# Designing a minibinder for a tail fiber assembly protein

The binder covers a broad surface of a tail fiber assembly protein, where short helices, strands and loops present a mixture of aromatic, aliphatic and charged side chains. It is a 70-residue minibinder that approaches mainly through its first and third helices. All structures and outcomes here come from computer prediction, and none has been measured experimentally.

Target: MGTLRHYKNFVNYTPERTKENADLLDHGVGFSKDENGNDWYELRKTFREDTWKLVYAKDGSVIQCEQDVQELAVQGSAGVIELEEIPAEYSRYNMVQWWWDGEKLTWYPRYFEHKKAQLISIASKKIEQYLDFIDLGEDGFEDLLHAWRSYRLAVYKVDLSVLPFYDWPEQPET

Starting binder: MRFRLDADDDDDDNVGLKILREIAGPHFDEFIEELKEKGYEDELPDDVVIELLQRARKKYVETERKFLGR

Predicted structure:
Amino acid sequence: MGTLRHYKNFVNYTPERTKENADLLDHGVGFSKDENGNDWYELRKTFREDTWKLVYAKDGSVIQCEQDVQELAVQGSAGVIELEEIPAEYSRYNMVQWWWDGEKLTWYPRYFEHKKAQLISIASKKIEQYLDFIDLGEDGFEDLLHAWRSYRLAVYKVDLSVLPFYDWPEQPET
Amino acid sequence: MRFRLDADDDDDDNVGLKILREIAGPHFDEFIEELKEKGYEDELPDDVVIELLQRARKKYVETERKFLGR
Repeated sequence: MGTLRHYKNFVNYTPERTKENADLLDHGVGFSKDENGNDWYELRKTFREDTWKLVYAKDGSVIQCEQDVQELAVQGSAGVIELEEIPAEYSRYNMVQWWWDGEKLTWYPRYFEHKKAQLISIASKKIEQYLDFIDLGEDGFEDLLHAWRSYRLAVYKVDLSVLPFYDWPEQPET
Repeated sequence: MRFRLDADDDDDDNVGLKILREIAGPHFDEFIEELKEKGYEDELPDDVVIELLQRARKKYVETERKFLGR
């Protein structure tokens, strides 16, 4: 994957007022510069048209990845990378599953781990609820309790060593 | 990216909310109220986050173009 340029650690700042930026400043438009003092509005003039521009958050999450620099909103706490190509699987519709890992744009392990943790939490709440009902003498919840315990165990056993992962166990019906 | 209405936007794990605040600028509260009116109270589904950030970016870019004279 060909990285052409990488601009790190953008921060917001207020530039010196000029004729060119006066209207932006007067209307509260944010300005940003990277760690080397490169202003975003000046930098975006220099990118090739046929490359991808990846904007990533401090944790590596994809903020945007576009070819047209005029579609980018680069504000503080971001990095910007110019890439000759991106993985074919990437799109605007799955960008939350991707990150910049320090070397490449790839599947984001924390997205999948967070989803796994969320499903386990949902199951644990169901299990706790049904145990409370059974403890209070309510009938009809033992099969649901068993189903949700089986579901939670199945989710716990999911192996995320190979990404992407989409074969999540089916949740019990209530 | 994680987007939680029920957590602080300075939480390192709440990346989506942080990005919305940075991109939406003065419109941030408007987007938050829209989400609450639609009944969201905690973590947003992925498709909602994607659509929300696309709208915020579009509004930001439109503001830029207006004041750059383009």

Each variant is built on the current lead, the best design so far, and compared with it. Mutations always refer to the binder.

## Helix 3 and the flanking contacts

The first variant is Gln54→His, in helix 3, where the glutamine only grazes target Arg92. The modelled interface improves, and this becomes the current lead. His54 rests against Arg92, and binder Tyr60 gains contact with target Val29. A flat imidazole ring may offer the arginine a better packing surface than a flexible amide does.

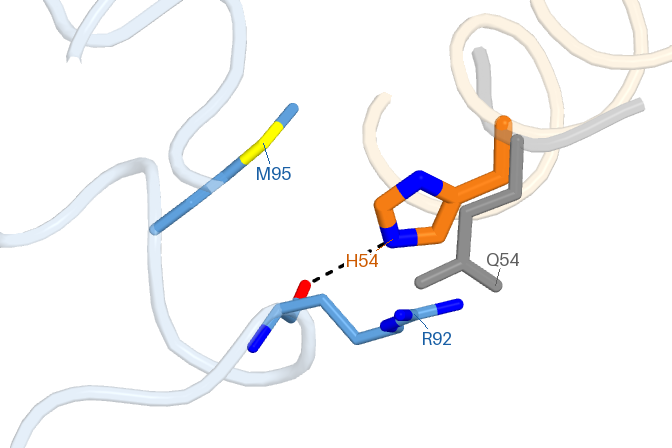
Gln54→His near target Arg92 and Met95, with the old side chain gray, the new one orange and target residues blue. Here and below, any dashes link polar atoms that lie close in one sampled model; the text follows the consensus of the predictions, so the two can differ.

Next, Glu22→Val in helix 1 accompanies Glu64→Tyr in helix 3. Glu22 touches target Gly76, while Glu64 hydrogen-bonds to target Tyr41 and forms a salt bridge with target Arg44. Together they make the modelled interface deteriorate. Val22 meets target Gln75 and Tyr64 meets target Val29, but the polar bonds of Glu64 are gone. That loss is a plausible cause, though neither mutation is tested alone.

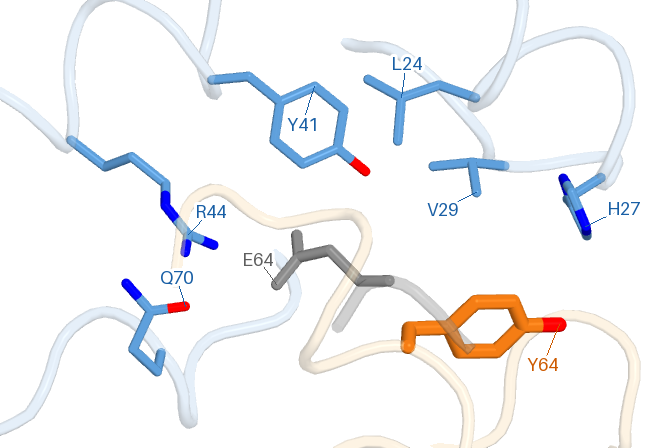
Glu64→Tyr among target Val29, Tyr41 and Arg44.

Pro26→His and Glu43→Asn alter two loops. Pro26 brushes target Gly28, and Glu43 hydrogen-bonds to target His114 and Gln118. The modelled interface deteriorates sharply, and the binder can no longer be placed reliably. Asparagine may be too short to reach those partners, or the loop may need proline's rigidity.

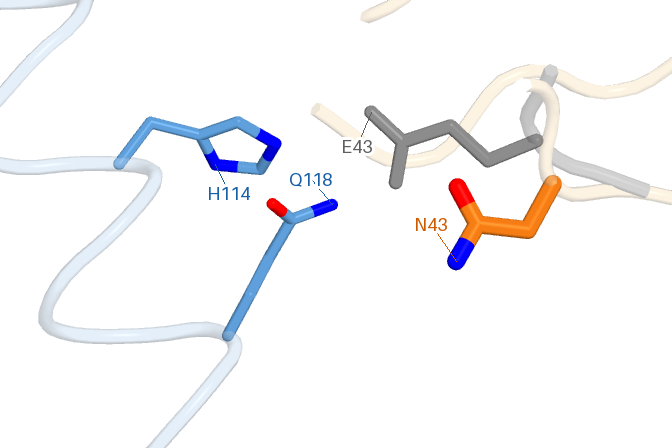
Glu43→Asn overlaid on the earlier pose, with target His114 and Gln118.

Asp13→Glu lengthens a loop residue that forms a salt bridge with target Arg110. A large deterioration of the modelled interface follows. The binder shifts, Glu13 only skims target His114, and binder Arg2 loses its hold on that histidine. The charge is unchanged, so side-chain length seems to matter here.

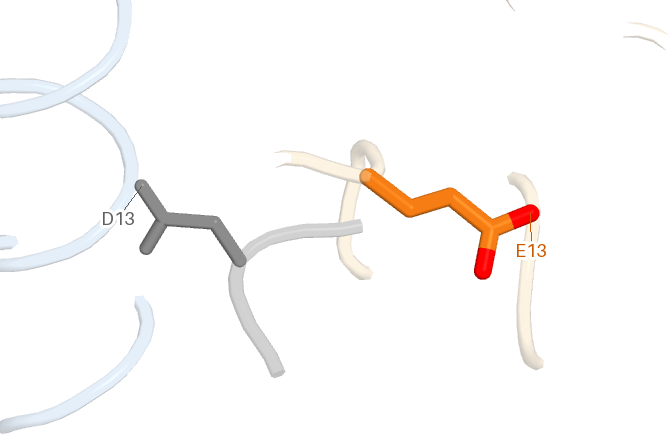
Asp13→Glu, with the old binder overlaid on the new pose and no target residue close enough to draw.

## The end of helix 3

Phe67→Tyr adds a hydroxyl to a ring that lies against target Asp23, Leu24 and His27. Here the modelled interface improves, and the tyrosine is carried forward. It keeps those contacts and adds a hydrogen bond to His27, which suggests that this partly polar patch suits a ring with a polar tip.

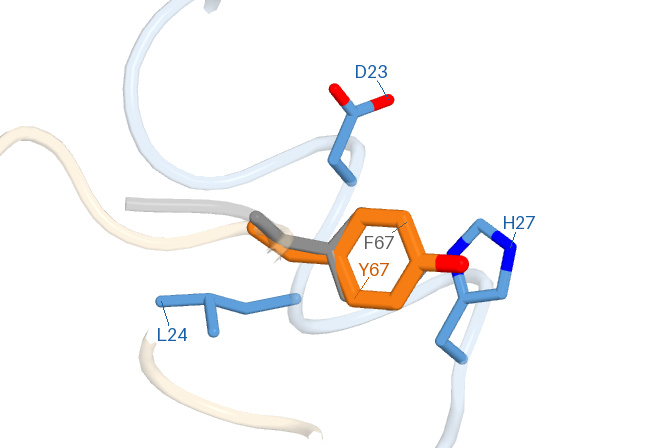
Phe67→Tyr beside target Asp23, Leu24 and His27.

Arg65→Tyr replaces the partner of target Glu71 in a salt bridge. The modelled interface deteriorates. Tyr65 reaches target Tyr41 and Arg44 and hydrogen-bonds to the backbone of target Leu72, but binder Glu64 loses its contact with Tyr41. The new ring apparently competes with its neighbour while also giving up a charge pair.

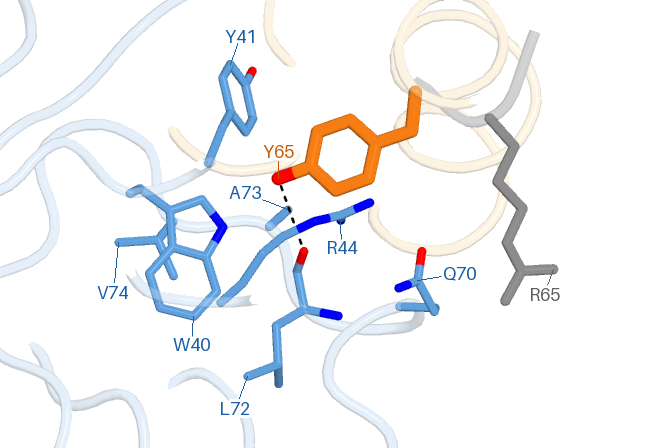
Arg65→Tyr among target Tyr41, Arg44 and Leu72.

## Along helix 3 and its neighbours

One variant combines Met1→Trp, Asp46→Lys, Ile50→Tyr and Arg57→Tyr. Met1 touches target Ser61, Asp46 hydrogen-bonds to target Tyr111 and meets Val96, and Ile50 sits against target Tyr93 and Val96. Arg57 lies along target Gln64 and hydrogen-bonds to the backbone of target Ile63. The modelled interface deteriorates severely, leaving no dependable pose. The added rings and the charge reversal could each disrupt the fit, so no single mutation can be blamed.

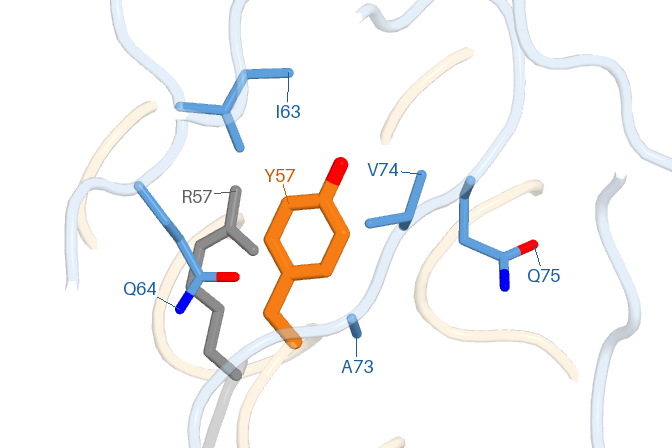
Arg57→Tyr near target Ile63, Gln64 and Ala73.

Another combines Glu22→Asp, Glu43→Lys, Leu53→Glu and Arg57→Tyr. Glu22 rests on target Gln75 and Gly76, Glu43 bonds to target His114 and Gln118, Leu53 touches target Met95, and Arg57 meets target Ile63 and Gln64. Again the modelled interface deteriorates greatly, with no trustworthy placement. Arg57→Tyr is shared with the previous variant, which makes it a suspect, but reversing the charge at 43 or putting a carboxylate against methionine could also be costly.

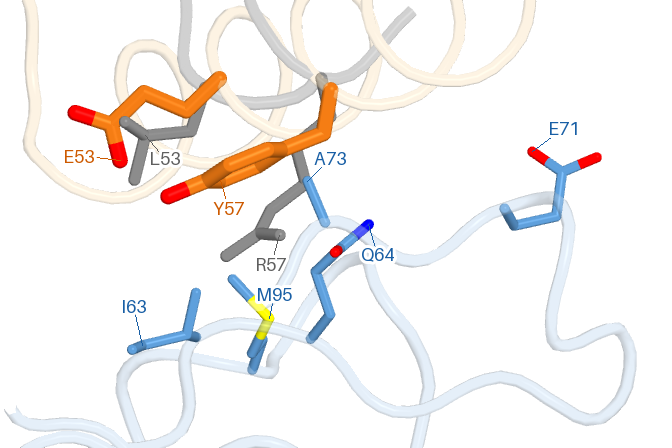
Arg57→Tyr and Leu53→Glu near target Ile63, Gln64, Glu71 and Met95.

Tyr67→Gln and Leu68→Met change the binder's tail. Tyr67 covers target Asp23, Leu24 and His27, while Leu68 touches target Leu24 and Tyr41. With this pair the modelled interface deteriorates drastically, and the pose becomes uncertain. Replacing a ring and a branched side chain with flexible chains probably weakens the packing around Leu24.

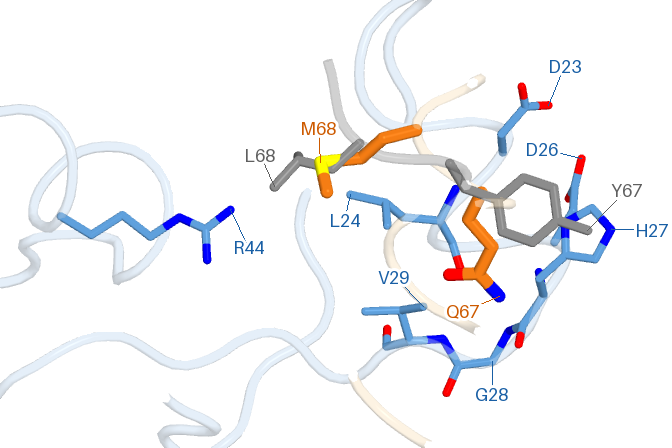
Tyr67→Gln and Leu68→Met overlaid on the earlier pose, near target Asp23, Leu24 and His27.

## Helix 1 and the loops

In helix 1, Lys18→Gln is paired with Ile19→Val. Lys18 has no persistent target contact, and Ile19 leans on target Ile63. The modelled interface improves, and both mutations enter the current lead. Gln18 lightly touches target Lys58, Val19 keeps the Ile63 contact, and binder Met1 now reaches Ile63 too. Removing a positive charge near Lys58 may help, as may the smaller side chain at 19.

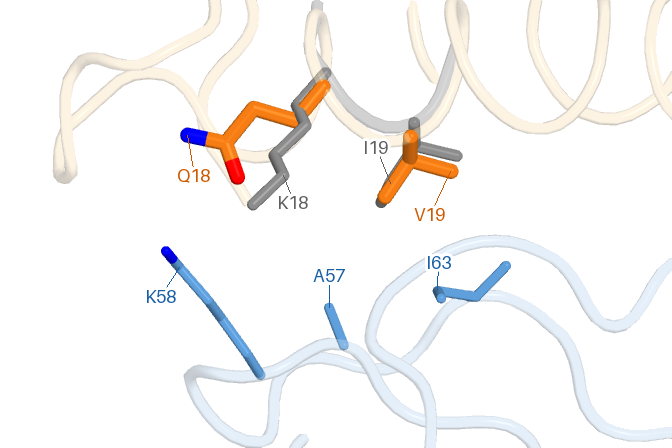
Lys18→Gln and Ile19→Val near target Ala57, Lys58 and Ile63.

Leu44→Val shortens a loop residue with no lasting target contact. The modelled interface deteriorates. Val44 also stays clear of the target, but binder Ile50 loses contact with target Tyr93. The leucine may support helix 3 from within the binder.

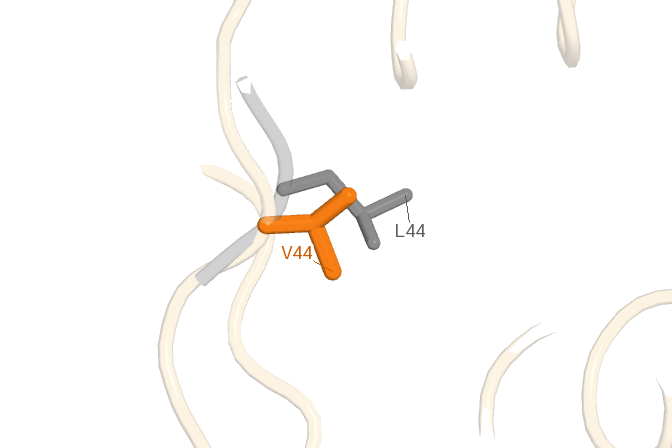
Leu44→Val, with no target residue close enough to draw.

Glu41→Thr changes another loop residue without a regular target partner. The modelled interface is essentially unchanged, so the current lead stays. Threonine finds no partner either, consistent with a tolerant position.

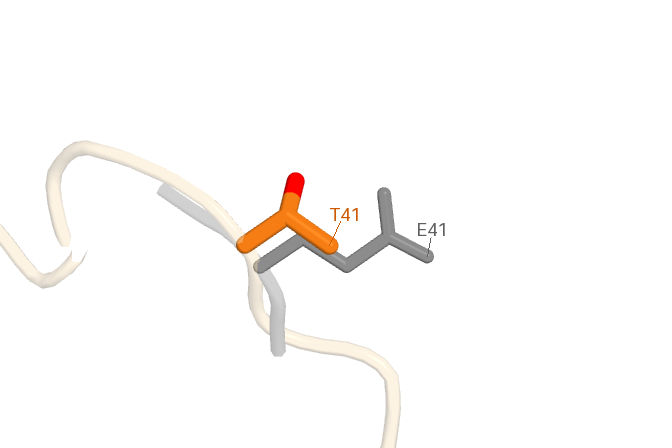
Glu41→Thr, with no target residue close enough to draw.

Asp9→Pro alters the acidic loop before helix 1, at a residue with no stable target contact. The modelled interface holds about level, and the mutation is not kept. Pro9 also stays off the target, and the loop seems to accommodate its restricted backbone.

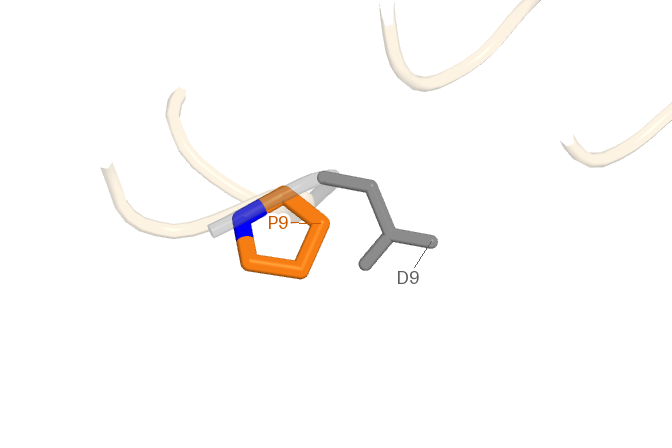
Asp9→Pro, with no target residue close enough to draw.

## Around target His114, Tyr41 and Gln75

Arg2→Ala comes with Glu64→Asp. Arg2 hydrogen-bonds to target His114, and Glu64 engages target Tyr41 and Arg44. The result is a deterioration of the modelled interface. Ala2 has no lasting contact, while Asp64 keeps the Arg44 salt bridge but misses Tyr41. Binder Tyr60 also loses target Val29 and Gly30. Glutamate's extra length may be needed to serve both partners, although losing Arg2 could also explain the result.

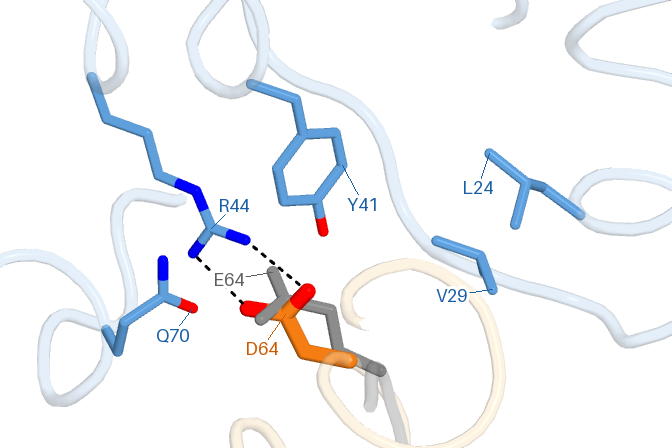
Glu64→Asp near target Val29, Tyr41 and Arg44.

Asp12→Thr, Glu22→Ser, Glu43→Phe and Glu64→Tyr remove acidic side chains. Asp12 grazes target Lys58, Glu22 meets target Gln75 and Gly76, Glu43 bonds to target His114 and Gln118, and Glu64 to target Tyr41 and Arg44. The modelled interface deteriorates. Thr12 still grazes Lys58, Ser22 keeps Gln75, Phe43 touches Gln118, and Tyr64 lies against target Leu24, Tyr41 and Arg44. Packing seems a poor substitute for the lost polar bonds, even with a new salt bridge between binder Asp42 and target Lys125.

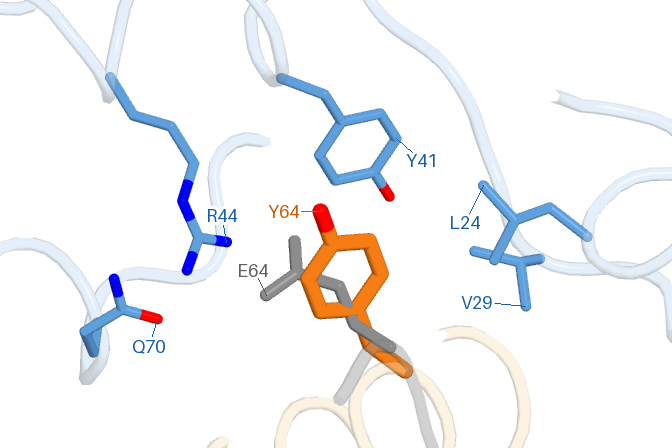
Glu64→Tyr among target Leu24, Tyr41 and Arg44.

Glu22→Asp and Ile23→Leu in helix 1 are joined by Glu41→Thr and Glu62→Ala. Glu22 touches target Gln75 and Gly76, Ile23 touches target Ala73, and the other two have no regular partner. The modelled interface improves, and all are kept. Asp22 and Leu23 meet the same residues as before, and Thr41 and Ala62 stay off the target, so the contacts do not explain the gain. Glu41→Thr made little difference alone, which points tentatively to the others.

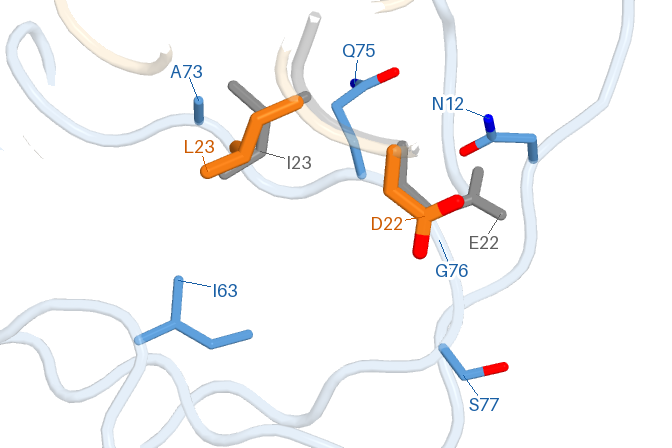
Glu22→Asp and Ile23→Leu near target Ala73, Gln75 and Gly76.

## The whole interface

This last variant is the best overall, with a confidently modelled interface that is greatly improved over the start. It carries Lys18→Gln, Ile19→Val, Glu22→Asp, Ile23→Leu, Glu41→Thr, Gln54→His, Glu62→Ala and Phe67→Tyr.

Final binder: MRFRLDADDDDDDNVGLQVLRDLAGPHFDEFIEELKEKGYTDELPDDVVIELLHRARKKYVATERKYLGR

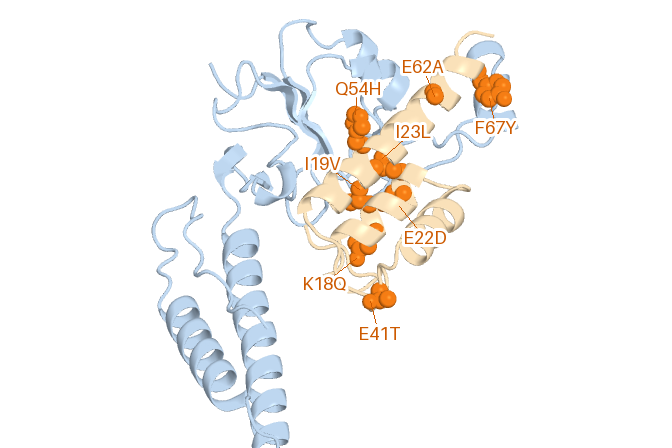
The final complex, with the target pale blue, the binder pale orange and side chains that differ from the start as orange spheres.

The predictions favor a helix 3 that combines packing with well-placed charges. Single mutations support histidine at 54 against target Arg92, arginine at 65 for target Glu71, and tyrosine at 67 over target Asp23, Leu24 and His27, although its hydrogen bond to His27 is absent from the final model. Combined mutations suggest keeping glutamate at 64 for target Tyr41 and Arg44, and arginine at 57, which ends up paired with target Glu66 and Glu71. Binder Tyr60, never mutated, hydrogen-bonds to target Gly30, Tyr41 and Gln75.

Aliphatic side chains at binder positions 19, 23, 50 and 68 cover target Ile63, Ala73, Val96 and Leu24, respectively. Around the edges, the models favor a short aspartate at 13 for target Arg110 and, less certainly, neutral glutamine at 18 for target Lys58, glutamate at 43 for target Gln118 and aspartate at 46 for target Tyr111. They argue against trading charged anchors for aromatic rings, removing the ring at 67, or trimming binder Leu44, which appears to matter even without touching the target.